Side-chain replacements in a nanobody against a DUF6876 family protein

Target, a DUF6876 family protein from Bacteroidota (possibly a single domain of it): METTLSPQEIRENLAQFHGTENFYKHPLCNVIWTDGAQYVIDSCNAHWLVSDVSIQCDALKDKSEFIKVQLSCENEKGTLEYTNGNGKLLHVHEYRYTDFPLDVIAFYYTNGTLLLPSEY

Starting nanobody, numbered sequentially along the chain: QVQLQESGGGLVQAGGSLRLSCAASGTISSNDLFGWYRQAPGKERELVAGISSSGSTKYADSVKSRFTISRDNAKNTVYLQMNSLKPEDTAVYYCAAWRMGPHPEIYWGQGTQVTVSS

Backbone model:
């Protein structure tokens, strides 16, 4: 089912995730994610994003115990920035094209878990 | 239903190279994950390399810098370039595709034998 929700409706729903009932496991690396991250997959057709973030955070885990990941989208392009808890840039990935429906979204990665900031 | 077909295996001298290919057919979307696994006699199947639809990669420590995974999304084909092969790389190599979503599934190829002689 394609999403019929507006970006504003999606953002409002994202803000409602304050914890998680379930965890979901990445098949290629030792990363799990929360119901909030799963909602991003479902509402934004974005398993590619959560999968990419999981792989990259797993690769960066020895450089920082906490990673903030932010996707910023403009003109159908995306920039995915990975920073530590003090704003130091750890990695950047550029998407030359994306149909991601939100201008910006963030995840936190800590202790093998990818979650929304509202769930932290 | 997804079918995976490996090719490119064979016998090679230590230090040599092989390129494995895996063609996917059926209903695999461009968002599926692909990987190469291997199984040597008497050992458990292990991940060798994986690649996401956007090209993010994961490698086993034992093959880092020697093996390179890549994919051609337009052809639904995944490649494993294996350089500087060692006898310890001898195994049956399996292509795998992973469908992500609410009902995740993994699909396996039939495998291709790689034998590295000293």
């Amino acid at each position: 089912m394609e999403t019929t929700l507006s970006p504003q409706e999606i953002r409002e729903n994202l803000a409602q995730f304050h914890g998680t009932e379930n965890f979901y496991k990445h098949p290629l690396c030792n990363v799990i994610w929360t119901d909030g991250a799963q909602y991003v997959i479902d509402s934004c057709n974005a398993h590619w994003l959560v999968s990419d973030v999981s792989i990259q955070c797993d690769a960066l885990k020895d450089k920082s115990e906490f990673i903030k990941v932010q996707l910023s989208c403009e003109n159908e392009k995306g920039t995915l920035e990975y920073t530590n808890g003090n704003g130091k840039l750890l990695h950047v990935h550029e998407y030359r094209y994306t149909d991601f429906p939100l201008d910006v979204i963030a995840f936190y990665y800590t202790n093998g878990t990818l979650l929304l900031p509202s769930e932290y | 239903q997804v079918q995976l077909q490996e090719s490119g295996g064979g016998l090679v001298q230590a230090g040599g190279s092989l390129r494995l290919s895996c063609a996917a057919s059926g209903t695999i979307s461009s968002n599926d994950l692909f990987g190469w696994y291997r199984q040597a006699p008497g050992k458990e199947r292990e991940l060798v390399a994986g690649i996401s639809s956007s090209g993010s990669t994961k490698y086993a420590d034992s093959v880092k810098s020697r093996f390179t995974i890549s994919r051609d999304n337009a052809k639904n084909t995944v490649y494993l370039q294996m350089n500087s092969l060692k006898p310890e790389d001898t195994a049956v190599y399996y292509c795998a595709a992973w469908r992500m979503g609410p009902h995740p599934e993994i699909y396996w190829g039939q495998g291709t034998q790689v034998t590295v002689s000293s």

All structures and binding effects described here were predicted by computation, and none was measured in a laboratory.

1. The first candidate carried L33→Y/S53→M. In the starting binder, L33 of CDR1 rested against target loop residues P27 and L28, while S53 of CDR2 grazed target W48. The pair was predicted to weaken the interaction greatly, and the starting design remained the lead. No reliable pose emerged. Both side chains grew and may have crowded the interface, but their effects could not be separated.

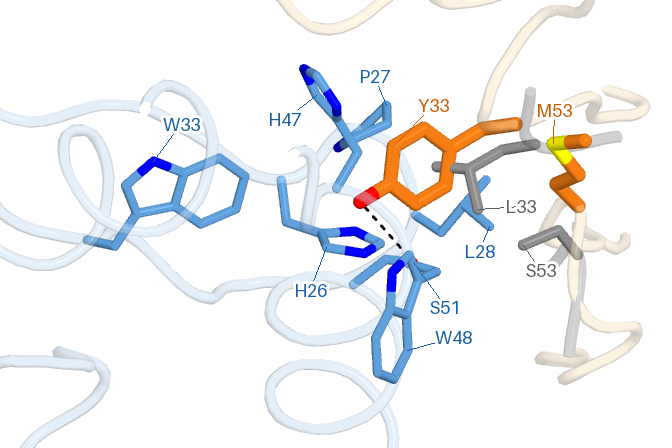
L33→Y/S53→M near target P27, L28 and W48, with old side chains gray, new ones orange and target residues blue, as in all close-ups. Each close-up shows one of several predicted models, with close polar atoms joined by dashes; the description keeps to bonds found in a majority of the models.

2. The replacements S54→T/S56→L altered two CDR2 serines that hydrogen-bonded to target D52, with S56 also lying against target I55. In the prediction, this candidate came out ahead of the starting design, and it became the current lead. T54 kept the hydrogen bond and added packing on D52, L56 gave up its bond but packed on D52 and I55, and binder L33 lost touch with target P27. Extra nonpolar surface against the target helix probably helped, although this comparison could not divide the credit.

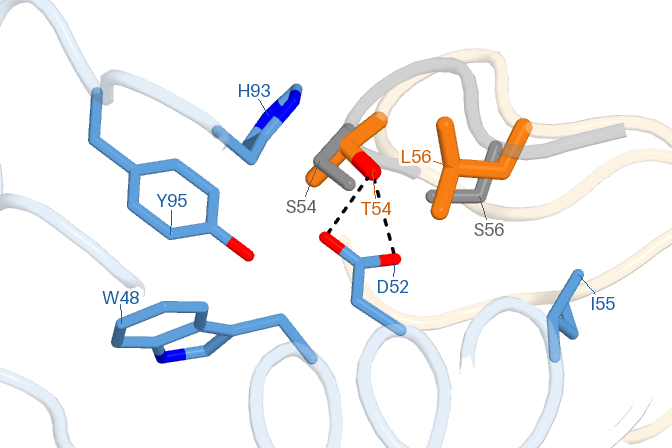
S54→T/S56→L beside target W48, D52 and I55.

3. G101→H added a side chain in CDR3, where glycine had only brushed target H47. This made for an essentially unchanged binder in the model and was not retained. H101 approached H47 just as marginally, so the ring apparently found little to engage.

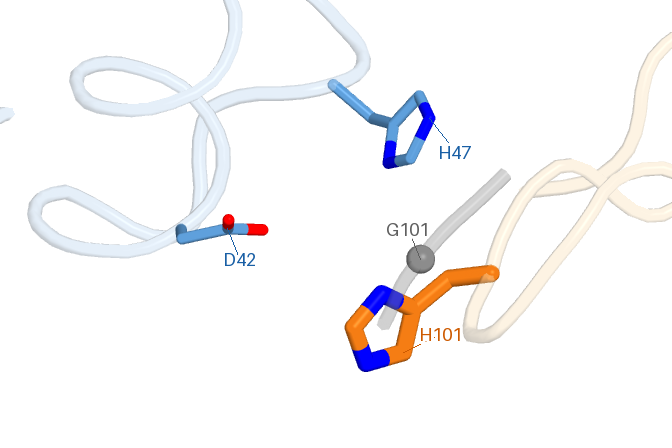
G101→H near target D42 and H47.

4. W98→F reduced the size of a CDR3 aromatic residue that packed on target P27. As a result, predicted affinity increased greatly, and the candidate became the current lead. F98 contacted both P27 and L28 of the target. The smaller, wholly nonpolar ring probably fitted this hydrophobic stretch of loop better than the indole had.

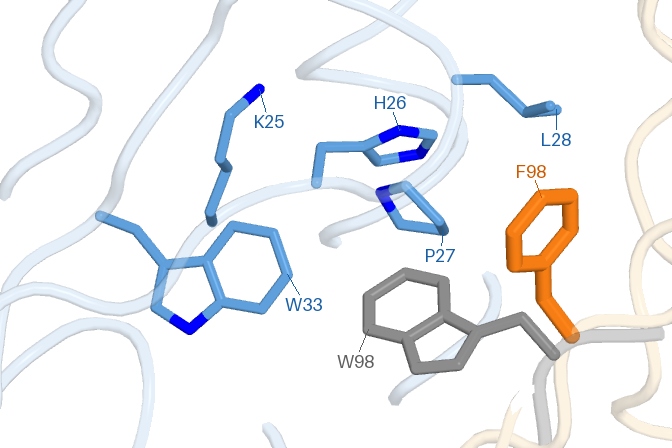
W98→F beside target H26, P27 and L28.

5. F98→Y added a hydroxyl to the same ring, which lay against target P27 and L28. Predicted binding after the replacement was reduced, and F98 was kept. Y98 touched the same residues, so the contacts did not explain the loss. One possibility was that the hydroxyl lost access to water without finding a hydrogen-bond partner.

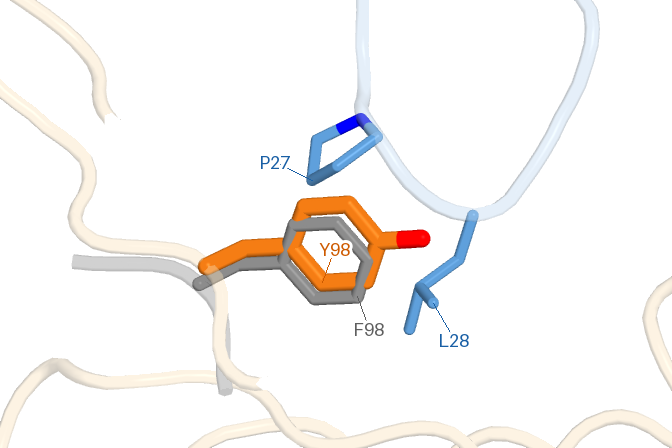
F98→Y beside target P27 and L28.

6. P102→H replaced a CDR3 proline that had no persistent contact with the target. The replacement left the modelled interaction at about the same strength and was not adopted here. H102 nevertheless packed on target Y24 and Q38 and hydrogen-bonded to target D42. The cost of desolvating polar groups, or of losing proline's rigidity, may have offset these gains.

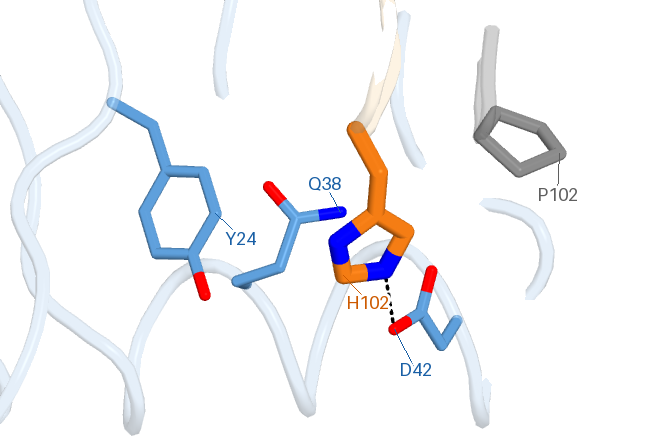
P102→H near target Y24, Q38 and D42, with the old binder superposed on the new pose.

7. F34→Y modified a CDR1 residue that made only glancing contact with target L28. The candidate was computed to finish about level with the current lead, which stayed in place. Y34 remained peripheral, which probably left its hydroxyl little to do. Binder N31 gained a hydrogen bond to target H47 without evident benefit.

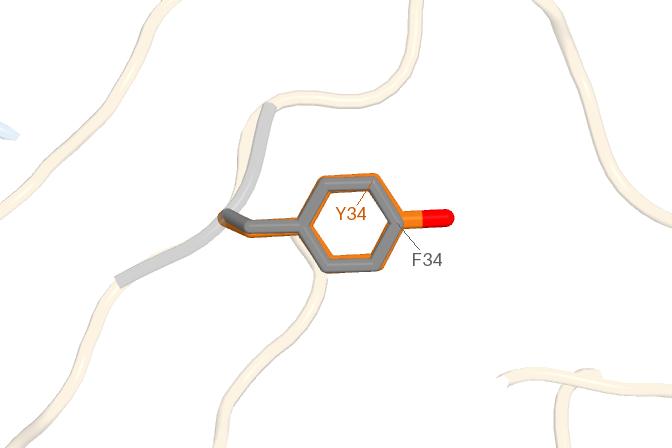
F34→Y, with no target residue close enough to be drawn.

8. L33→I/F98→Y changed two residues facing the target loop, where L33 packed on L28 and F98 on both P27 and L28. The combination made for a worse predicted binder and was dropped. I33 still reached L28, Y98 retained only P27, and binder N31 hydrogen-bonded to target H47. Because tyrosine alone had been unfavorable in candidate 5, it could have accounted for the decline without any contribution from isoleucine.

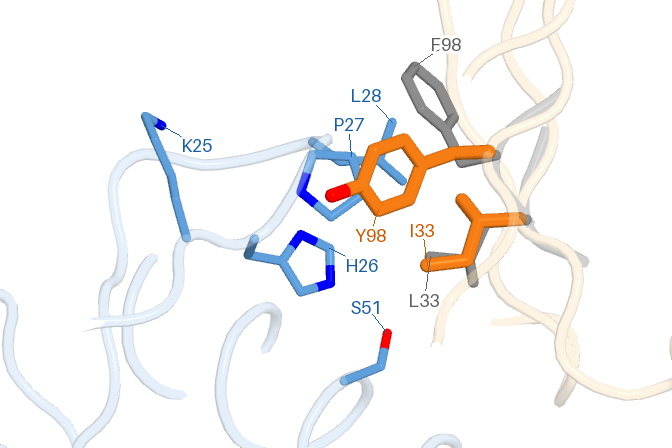
L33→I/F98→Y beside target P27 and L28.

9. S52→V removed a CDR2 hydroxyl that hydrogen-bonded to target D52. Computed affinity decreased as a result, and serine was kept. V52 packed on target I55 instead, while binder L33 and T54 picked up target P27 and W48, respectively. In this background, the added packing apparently did not repay the loss of a donor to the carboxylate.

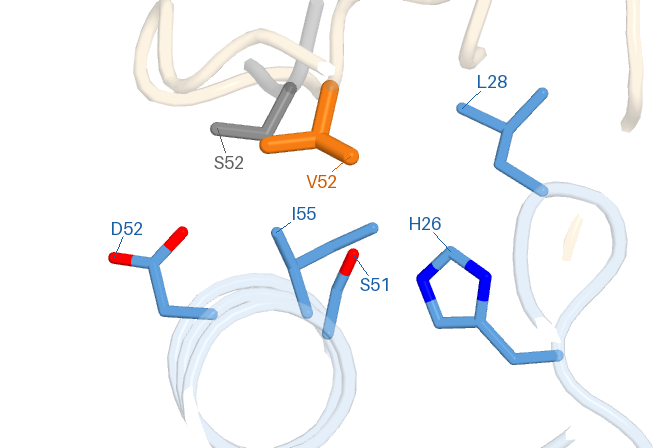
S52→V beside target S51, D52 and I55.

10. S53→K introduced a long, positively charged side chain where serine had skimmed target W48. Modelled binding was reduced, and the current lead stood. K53 found no lasting partner. Elsewhere, binder K58 lost its packing on target L28, while N31 gained a hydrogen bond to target H47 and L33 regained target P27. These shifts suggested an indirect effect on how the loops were seated.

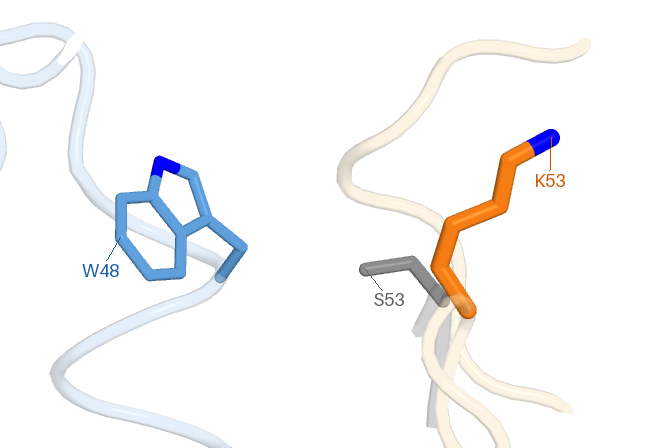
S53→K near target W48.

11. T54→S restored the original serine in place of a threonine that both packed on and hydrogen-bonded to target D52. The reversion was predicted to weaken the interaction, so T54 stayed. S54 kept the bond but not the packing, and binder K58 lost contact with target L28 and C29. This isolated a contribution from the threonine methyl group, which probably filled space against the helix and steadied CDR2.

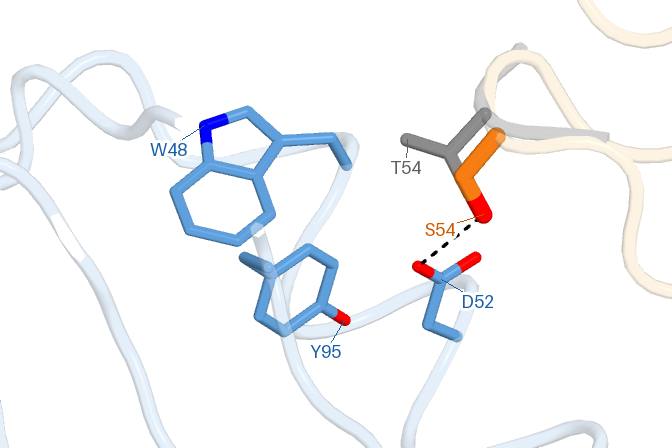
T54→S beside target W48, D52 and Y95.

12. L56→Y/K58→I altered two CDR2 residues. L56 had packed on target D52 and I55, and K58 had lain along target L28 and C29 while forming a salt bridge with target D58. The candidate fell far behind the current lead in the prediction and was discarded. Y56 hardly reached I55, and I58 kept only C29. The lost charge pair and poorer helix packing were both plausible causes, and neither was examined alone.

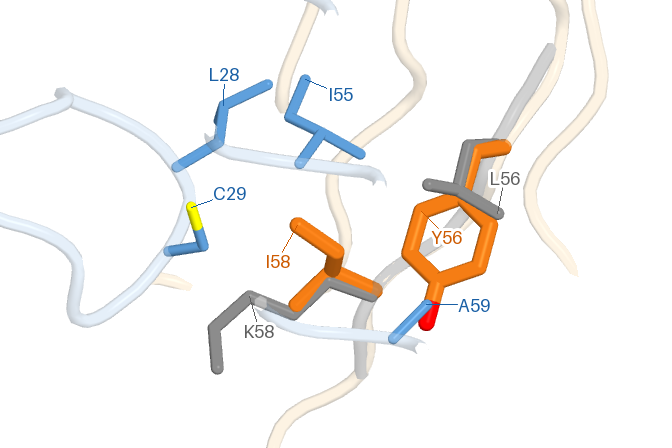
L56→Y/K58→I near target L28, C29 and I55, with the old binder superposed on the new pose.

13. S52→L placed a larger aliphatic residue at the serine that bonded to target D52. It made for a much worse binder in the model and was not kept. The complex could not be placed with confidence. Like valine, leucine lacked the hydroxyl, and its greater reach may also have obstructed the approach of CDR2 to the helix.

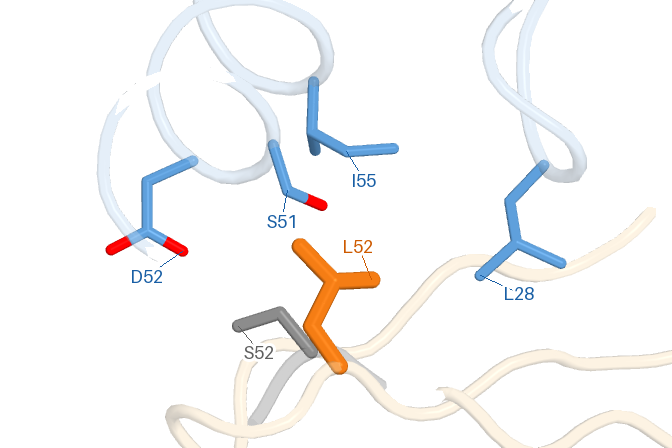
S52→L near target S51, D52 and I55.

14. S53→G removed the side chain that lightly touched target W48. Predicted affinity decreased, and S53 was retained. G53 made no sustained contact, but so marginal a loss hardly explained the outcome. Since lysine had also been unfavorable, serine may have helped to shape CDR2, being compact yet less flexible than glycine.

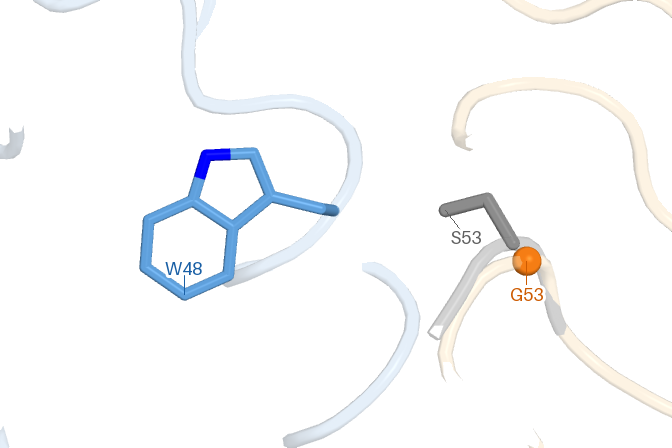
S53→G near target W48.

15. K58→Y/F98→M replaced the lysine that paired with target D58 and packed on L28 and C29, along with the phenylalanine on target P27 and L28. Computed binding was sharply reduced, and neither replacement was carried forward. Y58 only grazed target I55 and D58, whereas M98 preserved both loop contacts. The missing salt bridge and lysine packing offered the more visible explanation, although a cost from methionine could not be excluded.

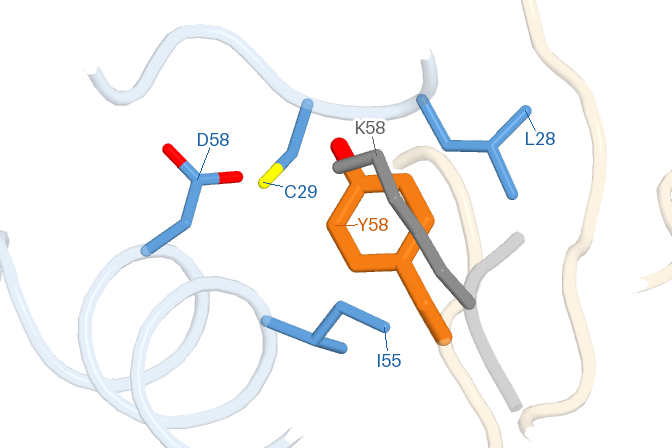
K58→Y near target L28, C29, I55 and D58.

16. P102→H/I106→E changed two CDR3 residues, neither of which had been in regular contact with the target. Together they were predicted to strengthen the interaction, and the candidate became the current lead. H102 packed on target Q38 and D42 and hydrogen-bonded to D42, while E106 made no steady contact. Histidine alone had been neutral in candidate 6, so the gain appeared to need E106, by itself or in combination. The contacts did not show why, though an effect on CDR3 conformation was possible.

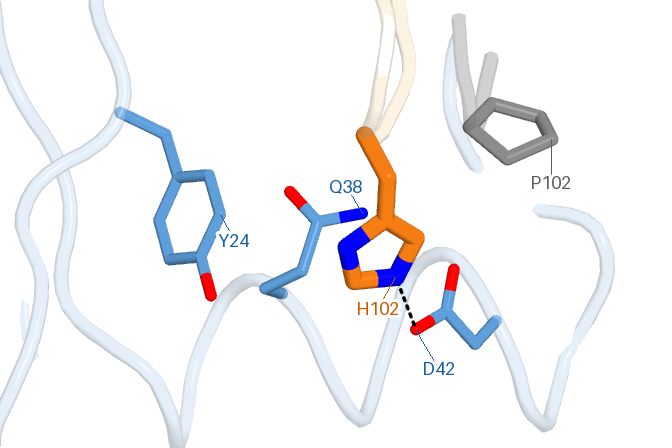
P102→H near target Y24, Q38 and D42, with the old binder superposed on the new pose.

17. N31→D/S52→V replaced a CDR1 asparagine at the fringe of target N45 and H47, together with the serine bonded to target D52. The pair came out roughly level with the current lead in the prediction and was not adopted. D31 had no stable contact, V52 and binder K58 packed on target I55, and binder L33 regained target P27. Valine had been unfavorable in candidate 9, so the aspartate, the newer CDR3 or the extra packing may have compensated here.

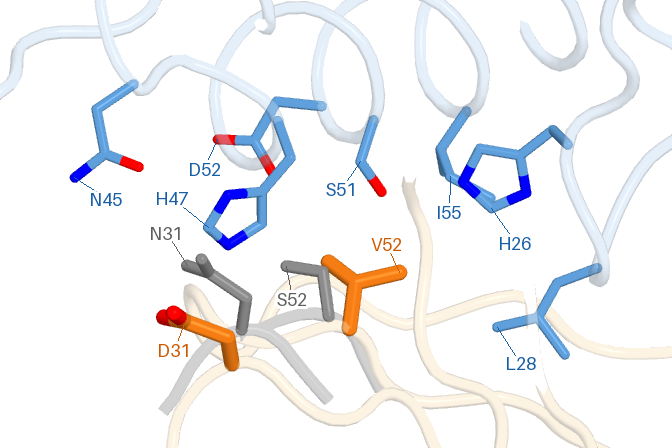
N31→D/S52→V near target N45, H47, D52 and I55.

18. T54→H put an imidazole ring where threonine packed on target W48 and D52 and hydrogen-bonded to D52. This made for a far worse predicted binder, and T54 was kept. H54 preserved those interactions and also reached target Y95 on a strand, while binder L33 regained target P27. The contacts therefore did not account for the loss. With serine also inferior, the site seemed to suit the intermediate size of threonine.

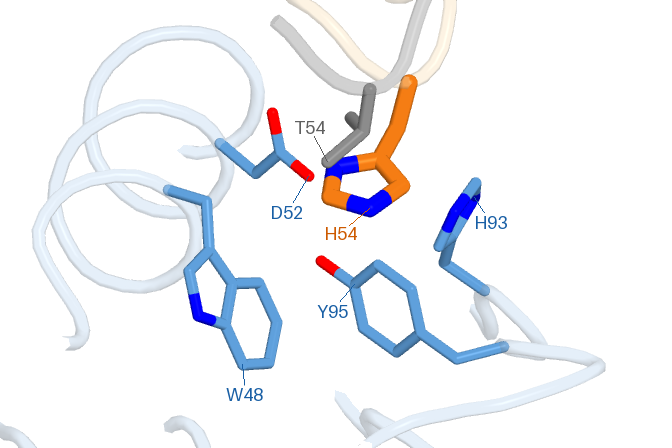
T54→H beside target W48, D52 and Y95.

19. N31→D/L33→I altered CDR1, where N31 brushed target N45 and H47 and L33 packed on target L28. Expected affinity held approximately steady, and the current lead was retained. D31 packed on H47 and I33 on L28. Both replacements preserved size, and isoleucine preserved hydrophobicity, which probably explained the tolerance.

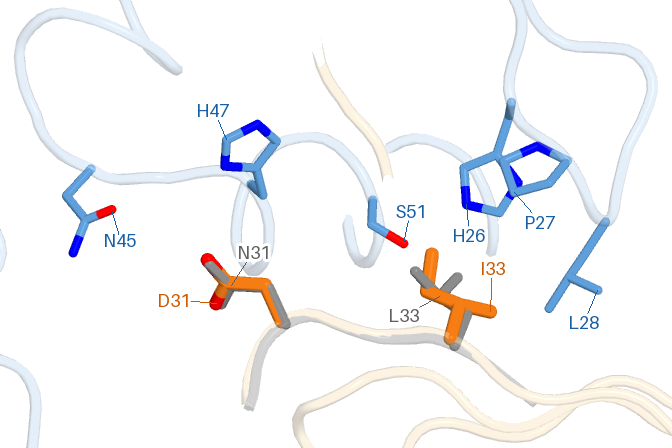
N31→D/L33→I near target L28, N45 and H47.

The best design overall was candidate 16, which carried S54→T/S56→L/W98→F/P102→H/I106→E. It had a confidently modelled interface and was predicted to bind far better than the starting nanobody.

Final sequence: QVQLQESGGGLVQAGGSLRLSCAASGTISSNDLFGWYRQAPGKERELVAGISSTGLTKYADSVKSRFTISRDNAKNTVYLQMNSLKPEDTAVYYCAAFRMGHHPEEYWGQGTQVTVSS

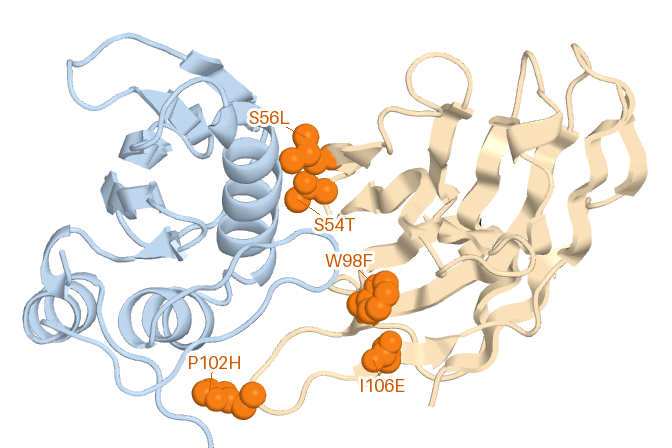
The final complex, with the target in pale blue, the binder in pale orange and the side chains that differ from the start as orange spheres.

Overall, the predictions favored nonpolar cover for the target loop at P27 and L28, supplied by binder L33, framework L47, F98 and M100, the last of which also reached target W33, H47 and S51. Phenylalanine was preferred to tryptophan or tyrosine at binder position 98. Along the target helix, they favored small hydroxyl donors to D52, namely binder S52 and T54, with L56 covering target I55 and K58 pairing with target D58. Binder position 53 did best as serine despite its scant contact. Binder H102 engaged target Q38 and D42 but brought a predicted gain only in company with E106.

The predictions argued against bulky residues at binder positions 52 to 54, against a hydroxyl on the ring at 98, and against both combinations that removed K58. The replacements tried at peripheral positions 31, 34 and 101 showed no clear benefit. Added contacts alone were a poor guide, and this target appeared to favor side chains of closely matched size that preserved the polar links to its D52 and D58.